# Side-chain swaps in a minibinder against NADPH-dependent 7-cyano-7-deazaguanine reductase

The target is NADPH-dependent 7-cyano-7-deazaguanine reductase from a Syntrophobacteraceae bacterium.

Target sequence: MTEQDHEGLTQLGHQVAPPASPQEAHLETFVNPHPDVDYVVRLTAPEFTTLCPITGQPDFATVIVDYVPGRCLVESKSFKLFLWSFRNHGIFHEAGTVTIHKRLEQSLQPKYLRVVGLWNVRGGITIDVIRESGALPANCRPLPLGKSDYRGGRE

Starting binder: GEEDEDYILSVEEMNRVKREFLREKLGKDVPEGEEFSEEDKELLERNYADFFEFWMEKYRELRQ

In silico complex, binder last:
Amino acid sequence: MTEQDHEGLTQLGHQVAPPASPQEAHLETFVNPHPDVDYVVRLTAPEFTTLCPITGQPDFATVIVDYVPGRCLVESKSFKLFLWSFRNHGIFHEAGTVTIHKRLEQSLQPKYLRVVGLWNVRGGITIDVIRESGALPANCRPLPLGKSDYRGGRE
Amino acid sequence: GEEDEDYILSVEEMNRVKREFLREKLGKDVPEGEEFSEEDKELLERNYADFFEFWMEKYRELRQ
């Protein structure tokens, strides 16, 4: 995706290089055409990668985002580039998930946001980090976690 | 504010902070350019909480 679309990538109407760091990344948004309808958008990034502060080796996670949009939707290529910008940076697992949540909250101002990091860690323990904000509207059902996430979210 | 702090360090910053922690807190010198040994990694892991606090402090210094 990113490689094929590099020349066409637009940030604020200009072609830009992929971000070198999460701080330099810009989450692009576009208008939600149905702001009066409550619906859930799920984004799943199965190969999120950062550097382990202890070993210096890659840490891997599945990142799952569920949000109920307000006025804005996140543009998926910019979200992929934002996540990609973490790959050469050291971060503790909890901070990674919380940072992604914070940046999405700031960019989208959604009615509801849940960011889940399902981290693969050494030593026989997996770490799941979950951050939620807002209130899920009564007519929305959050998608399940766990088993449904393995085959691309089907359970 | 605190919400702006992400505690993300570049690979260069991370390696500098690891060396500084080992030297300043544990008296163990790892020369610049050398890879961290298994003993170094065990020391960081064994001192995880102190290392994380040190990391946060250094992050704040680097972002002044």
């Amino acid at each position: 995706m990113t490689e094929q679309d590099h020349e066409g990538l637009t940030q604020l109407g200009h072609q830009v290089a992929p971000p070198a760091s999460p701080q330099e990344a810009h989450l692009e948004t576009f208008v939600n055409p149905h702001p009066d309808v409550d619906y859930v958008v799920r984004l799943t990034a199965p190969e999120f990668t950062t550097l382990c502060p202890i070993t210096g080796q890659p840490d891997f996670a599945t990142v799952i985002v569920d949000y109920v949009p307000g006025r804005c939707l996140v543009e998926s290529k910019s979200f992929k580039l934002f996540l990609w910008s973490f790959r050469n940076h050291g971060i503790f697992h909890e901070a990674g998930t919380v940072t992604i949540h914070k940046r999405l909250e700031q960019s989208l101002q959604p009615k509801y946001l849940r960011v889940v990091g399902l981290w693969n860690v050494r030593g026989g323990i997996t770490i799941d980090v979950i951050r939620e904000s807002g209130a899920l509207p009564a007519n929305c059902r959050p998608l399940p976690l766990g088993k449904s996430d393995y085959r691309g979210g089907r359970e | 504010g605190e919400e702006d702090e992400d505690y993300i360090l570049s690979v260069e910053e991370m390696n500098r902070v690891k060396r500084e922690f080992l030297r300043e807190k544990l008296g163990k010198d790892v020369p610049e350019g050398e890879e961290f040994s298994e003993e170094d990694k065990e020391l960081l892991e064994r001192n995880y909480a102190d290392f994380f606090e040190f990391w946060m402090e250094k992050y704040r210094e680097l972002r002044q």

All structures and binding effects described here are computed, not measured.

## Step 1: Glu3 to Gln, Leu9 to His and Ser10 to Leu

The predicted outcome for these three swaps, compared with the starting binder, is a large loss. Originally, binder loop residues Glu3 and Leu9 hydrogen-bond to target Lys102 and Gly90, while Ser10 grazes target Asn88 and His89. The variant cannot be placed reliably, and no single swap can be blamed.

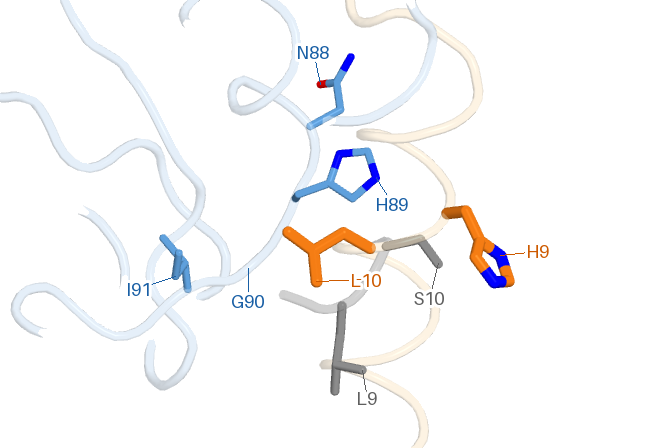
Ser10 to Leu and Leu9 to His, overlaid on the earlier pose near target Asn88, His89 and Gly90, with old side chains gray, new ones orange and target residues blue. These views use one predicted model apiece and draw its polar contacts as dashes; some don't hold up in repeat predictions, and the text doesn't count them.

## Step 2: Trp55 to Phe

Against the starting binder, Trp55 to Phe likely loses heavily on binding. From the binder's second helix, tryptophan lies against target Pro53, Gly90 and Phe92. Phenylalanine yields no dependable pose, suggesting that its smaller ring cannot cover this patch.

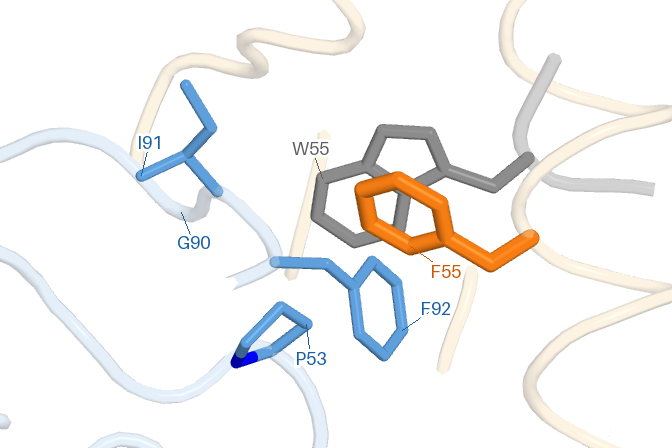
Trp55 to Phe beside target Pro53, Gly90 and Phe92.

## Step 3: Lys41 to Ser

Following Lys41 to Ser, the binder is predicted to bind more strongly. Lysine, in the second helix, rests against target Thr55. Serine instead touches target Ile54 and hydrogen-bonds to its backbone, probably at little cost in flexibility because it is so short. This becomes the best design so far.

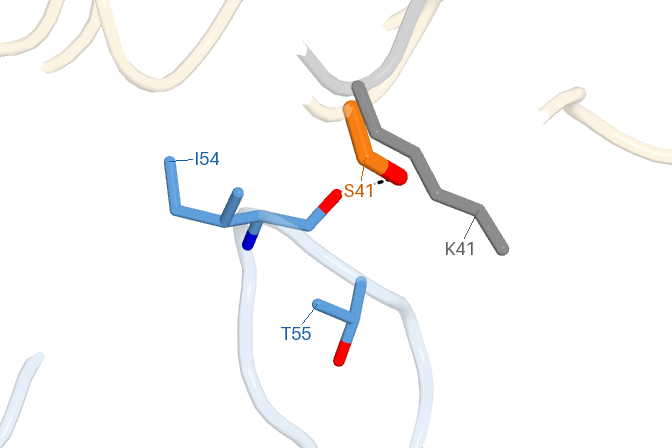
Lys41 to Ser beside target Ile54 and Thr55.

## Step 4: Ile8 to His

Ile8 to His appears to impair predicted binding severely. This binder loop isoleucine nestles among target Pro22, Phe86, His89, Ile91 and Thr99. Histidine gains contact with Gln23 and a hydrogen bond to His89 but leaves Phe86 and Thr99, and binder Lys18 loses its bond to the target Pro53 backbone. A flat, polar ring seems ill suited to this largely hydrophobic pocket.

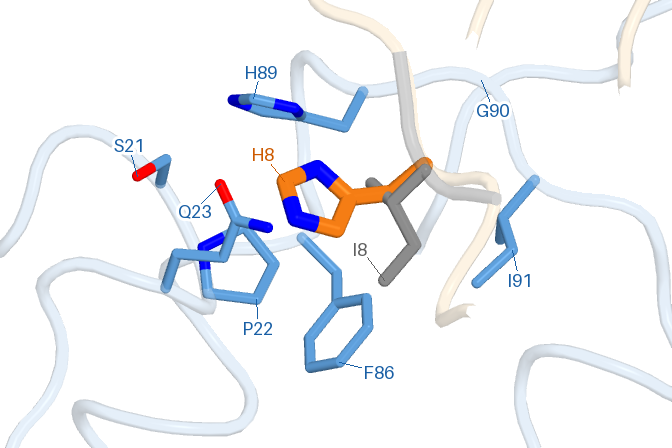
Ile8 to His among target Pro22, Gln23, Phe86, His89 and Ile91.

## Step 5: Met14 to Phe

The predicted outcome for Met14 to Phe, compared with the best design so far, is a loss. Methionine, in the binder's first helix, touches target Leu51. Phenylalanine also reaches target Gly56 and Gly90, but binder Lys18 loses its contact and hydrogen bond with target Pro53. The rigid ring may gain surface at its neighbor's expense.

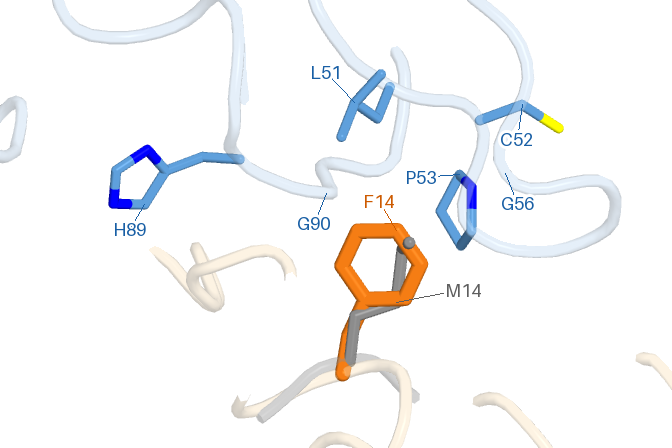
Met14 to Phe near target Leu51, Pro53, Gly56 and Gly90.

## Step 6: Phe52 to Ala

Against the best design so far, Phe52 to Ala likely ties on binding. Both side chains touch target Phe92 from the binder's second helix, so the ring seems dispensable. The swap is not carried forward here.

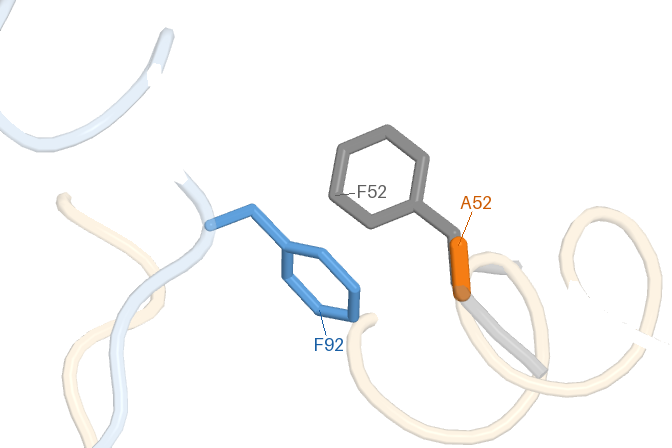
Phe52 to Ala beside target Phe92.

## Step 7: Glu2 to Phe, Phe51 to His and Phe52 to Gln

Following these swaps, the binder is predicted to bind far more weakly. Binder Glu2 has no stable contact, whereas Phe51 meets target Pro53, Ile54 and Phe92, and Phe52 also meets Phe92. No trustworthy pose emerges. Polar groups on this hydrophobic face are a plausible cause, but the swaps are not separated.

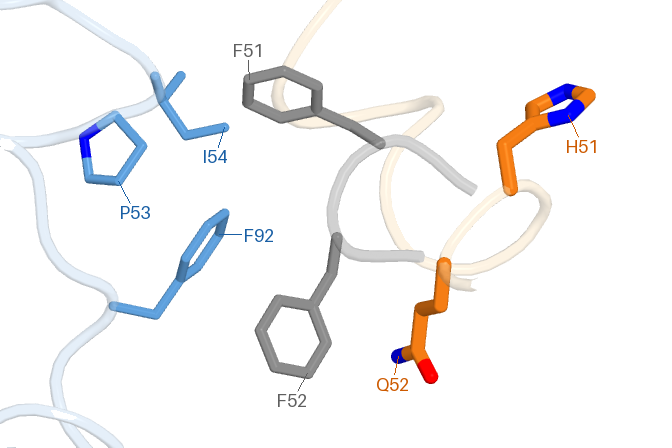
Phe51 to His and Phe52 to Gln, overlaid on the earlier pose near target Pro53, Ile54 and Phe92.

## Step 8: Glu5 to Lys, Asp6 to Glu and Leu9 to Ile

This trio appears to impair predicted binding greatly. Beforehand, binder Glu5 brushes target Lys102, Asp6 hydrogen-bonds to target Gln23 and touches Thr99, and Leu9 pairs backbones with target Gly90. The variant's placement is uncertain, so the effects of charge reversal, added length and altered branching cannot be told apart.

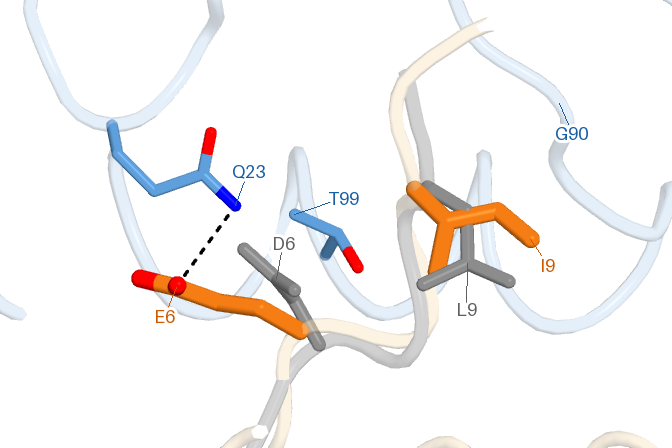
Asp6 to Glu and Leu9 to Ile near target Gln23, Gly90 and Thr99.

## Step 9: Ile8 to Trp

The predicted outcome for Ile8 to Trp, relative to the best design so far, is a loss. Tryptophan picks up target Ser21 and Gln23 but, like histidine, gives up Phe86 and Thr99. Binder Asp6 trades its bond to target Gln23 for a salt bridge with Lys102, and binder Lys18 loses hold of target Pro53. The pocket seems to select for shape as well as hydrophobicity.

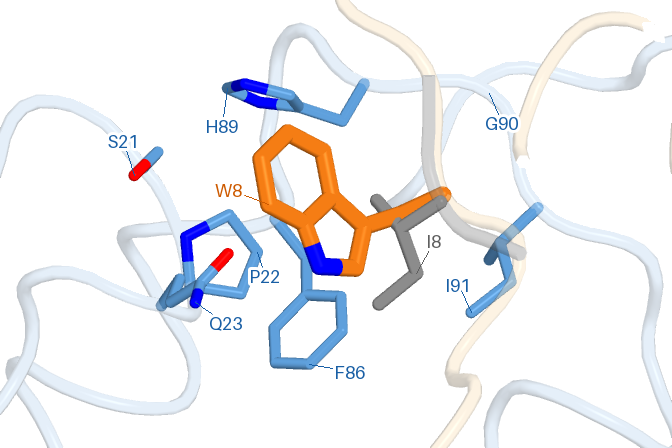
Ile8 to Trp among target Ser21, Pro22, Gln23, Phe86 and Ile91.

## Step 10: Glu2 to Tyr, Asp6 to Ala and Ser41 to Arg

Against the best design so far, this combination likely loses heavily on binding. Binder position 2 still makes no lasting contact. Ala6 touches target Thr99 but cannot bond to Gln23, while Arg41 lies against target Ile54 and Thr55 without serine's hydrogen bond. Either missing bond could contribute.

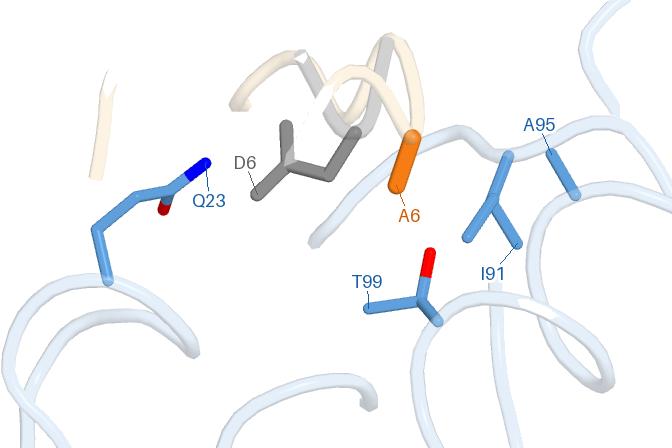
Asp6 to Ala near target Gln23 and Thr99.

## Step 11: Leu9 to Glu

Following Leu9 to Glu, the binder is predicted to bind far more weakly, and no reliable pose is found. Binder Leu9 bonds to target Gly90 through its backbone, which glutamate shares, so the contacts do not explain the loss. Leucine may help hold the loop in shape.

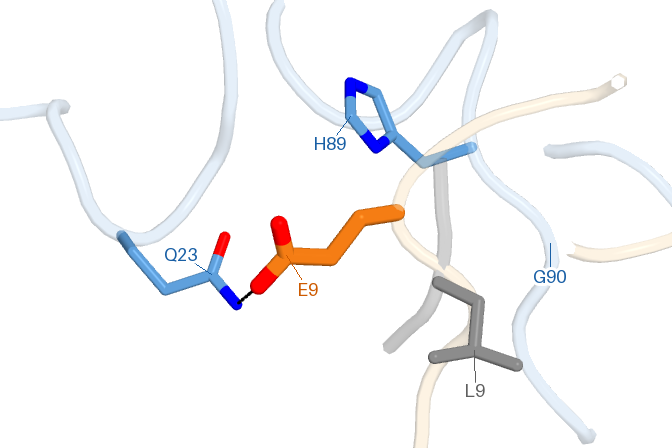
Leu9 to Glu near target His89 and Gly90.

## Step 12: Asp6 to Met

Asp6 to Met appears to impair predicted binding. Methionine touches target Gln23, Thr99 and Arg103 but lacks aspartate's hydrogen bond to Gln23, and the backbone bond between binder Glu3 and target Lys102 also disappears. A short carboxylate probably suits this polar, positively charged surface better.

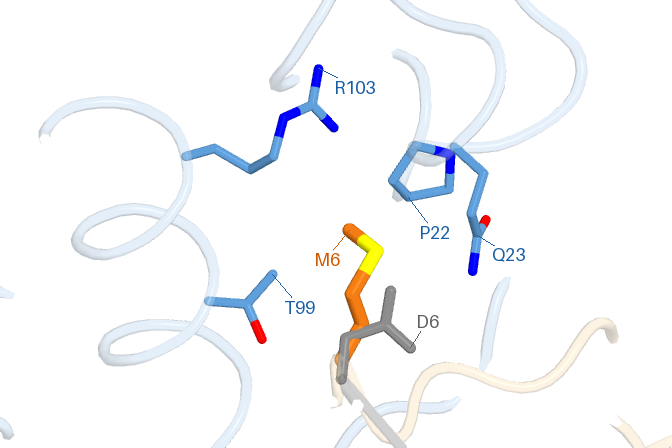
Asp6 to Met near target Gln23, Thr99 and Arg103.

## Step 13: Lys18 to Arg

The predicted outcome for Lys18 to Arg, compared with the best design so far, is a gain. From the binder's first helix, lysine touches target Pro53 and hydrogen-bonds to the backbone of Pro53 and Ile54. Arginine gives up the packing but extends the bonding to Thr55, probably because its broad guanidinium group can span neighboring carbonyls. The swap is kept alongside Ser41.

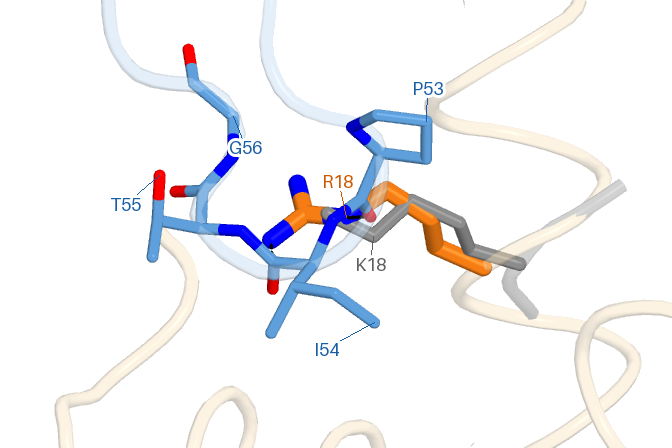
Lys18 to Arg beside target Pro53, Ile54 and Thr55.

## Step 14: Ser37 to Thr

Against the best design so far, Ser37 to Thr likely ties on binding. Neither side chain at this binder loop position stays in touch with the target, which fits the result. Serine remains in place.

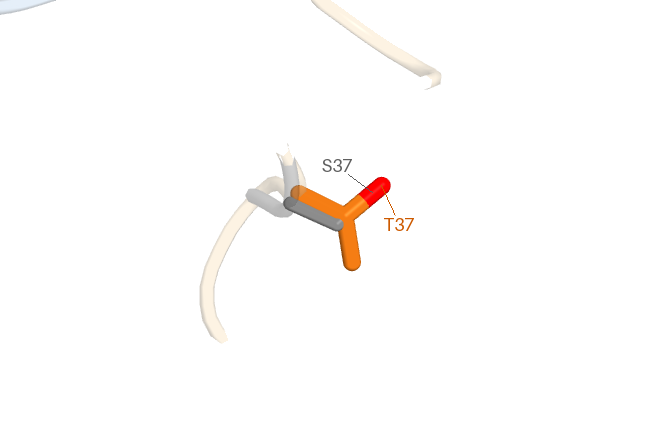
Ser37 to Thr, with no target residue close enough to draw.

## Step 15: Leu9 to Tyr, Met14 to Phe and Glu45 to Ile

Following these swaps, the binder is predicted to bind much more weakly. Beforehand, binder Leu9 bonds to target Gly90, Met14 touches target Leu51 and Pro53, and Glu45 skims target Ile54. The variant has no credible pose. Earlier single swaps at positions 9 and 14 make both suspects, though neither is isolated here.

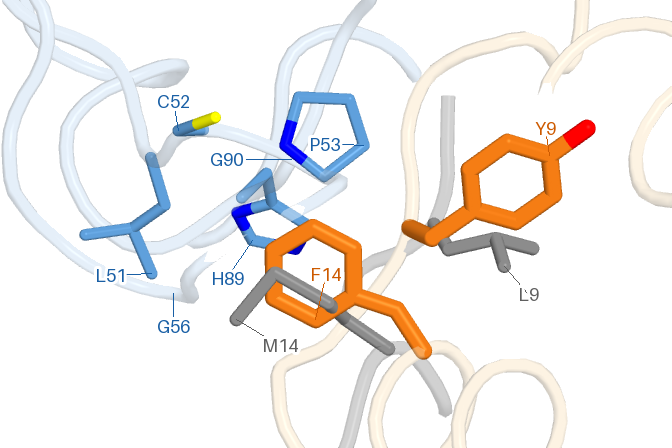
Met14 to Phe and Leu9 to Tyr near target Leu51, Pro53 and Gly90.

## Step 16: Ile8 to Trp, Ser41 to Thr and Phe52 to Trp

These swaps appear to impair predicted binding sharply. Binder Trp8 again leaves target Phe86 and Thr99, and Asp6 shifts its hydrogen bond from target Gln23 to Thr99. Thr41 touches target Ile54 and Thr55 but, despite its hydroxyl, loses the backbone bond. Trp52 keeps the contact with target Phe92. Changes at positions 8 and 41 may both matter.

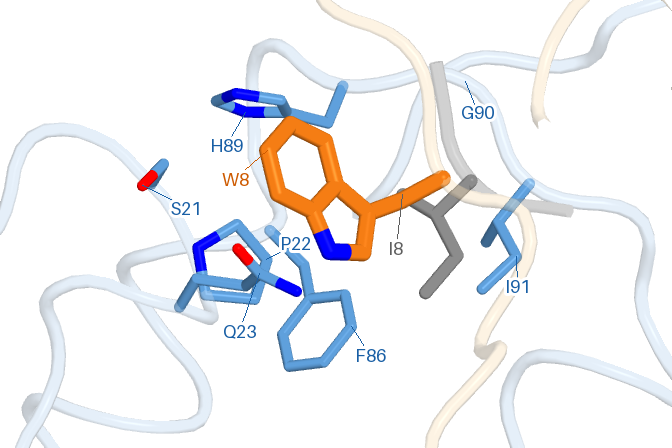
Ile8 to Trp among target Pro22, Gln23, Phe86, His89 and Ile91.

## Step 17: Ser37 to Thr, Phe52 to Ala and Met56 to Lys

The predicted outcome for this combination, compared with the best design so far, is a gain. Binder Ala52 still touches target Phe92, and positions 37 and 56 have no persistent contact before or after, so the contacts offer no explanation. Thr37 and Ala52 each tied earlier, but Lys56 is never tested alone, and the credit stays with the group. All three swaps are kept.

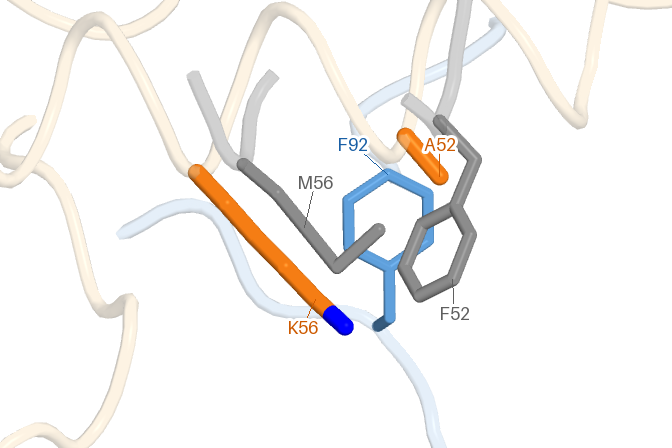
Phe52 to Ala and Met56 to Lys, shown with target Phe92.

## The resulting design

The best design overall carries Lys18 to Arg, Ser37 to Thr, Lys41 to Ser, Phe52 to Ala and Met56 to Lys. Its interface is modelled with confidence, and it is predicted to bind far better than the starting binder.

Final binder: GEEDEDYILSVEEMNRVRREFLREKLGKDVPEGEEFTEEDSELLERNYADFAEFWKEKYRELRQ

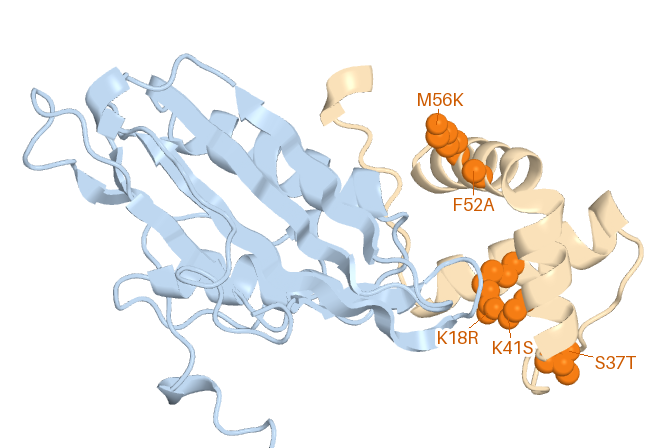
The final complex, with the target pale blue, the binder pale orange and the changed side chains as orange spheres.

## What this target wants from a binder

Along the target's Pro53 to Thr55 loop, the predictions favor hydrogen bonds to the backbone, supplied by binder Arg18 and Ser41. Over target Pro53, Ile54 and Phe92, they favor a hydrophobic face built from binder Leu44, Tyr48, Phe51 and Trp55. Only Trp55 is tested alone, and it appears to need its large ring, whereas nearby position 52 can be small.

In the binder's opening loop, the predictions favor branched, aliphatic Ile8 against target Phe86 and Ile91, Asp6 bonded to target Gln23, and leucine at position 9. Binder Leu9 and Val11 pair backbones with target Gly90 and Asn88, while Val11 and flexible Met14 cover target Leu51.

The predictions disfavor rings at binder positions 8 and 14, glutamate at 9, methionine at 6 and a smaller ring at 55. Above all, they disfavor bulk that reaches more of the target while costing existing hydrogen bonds.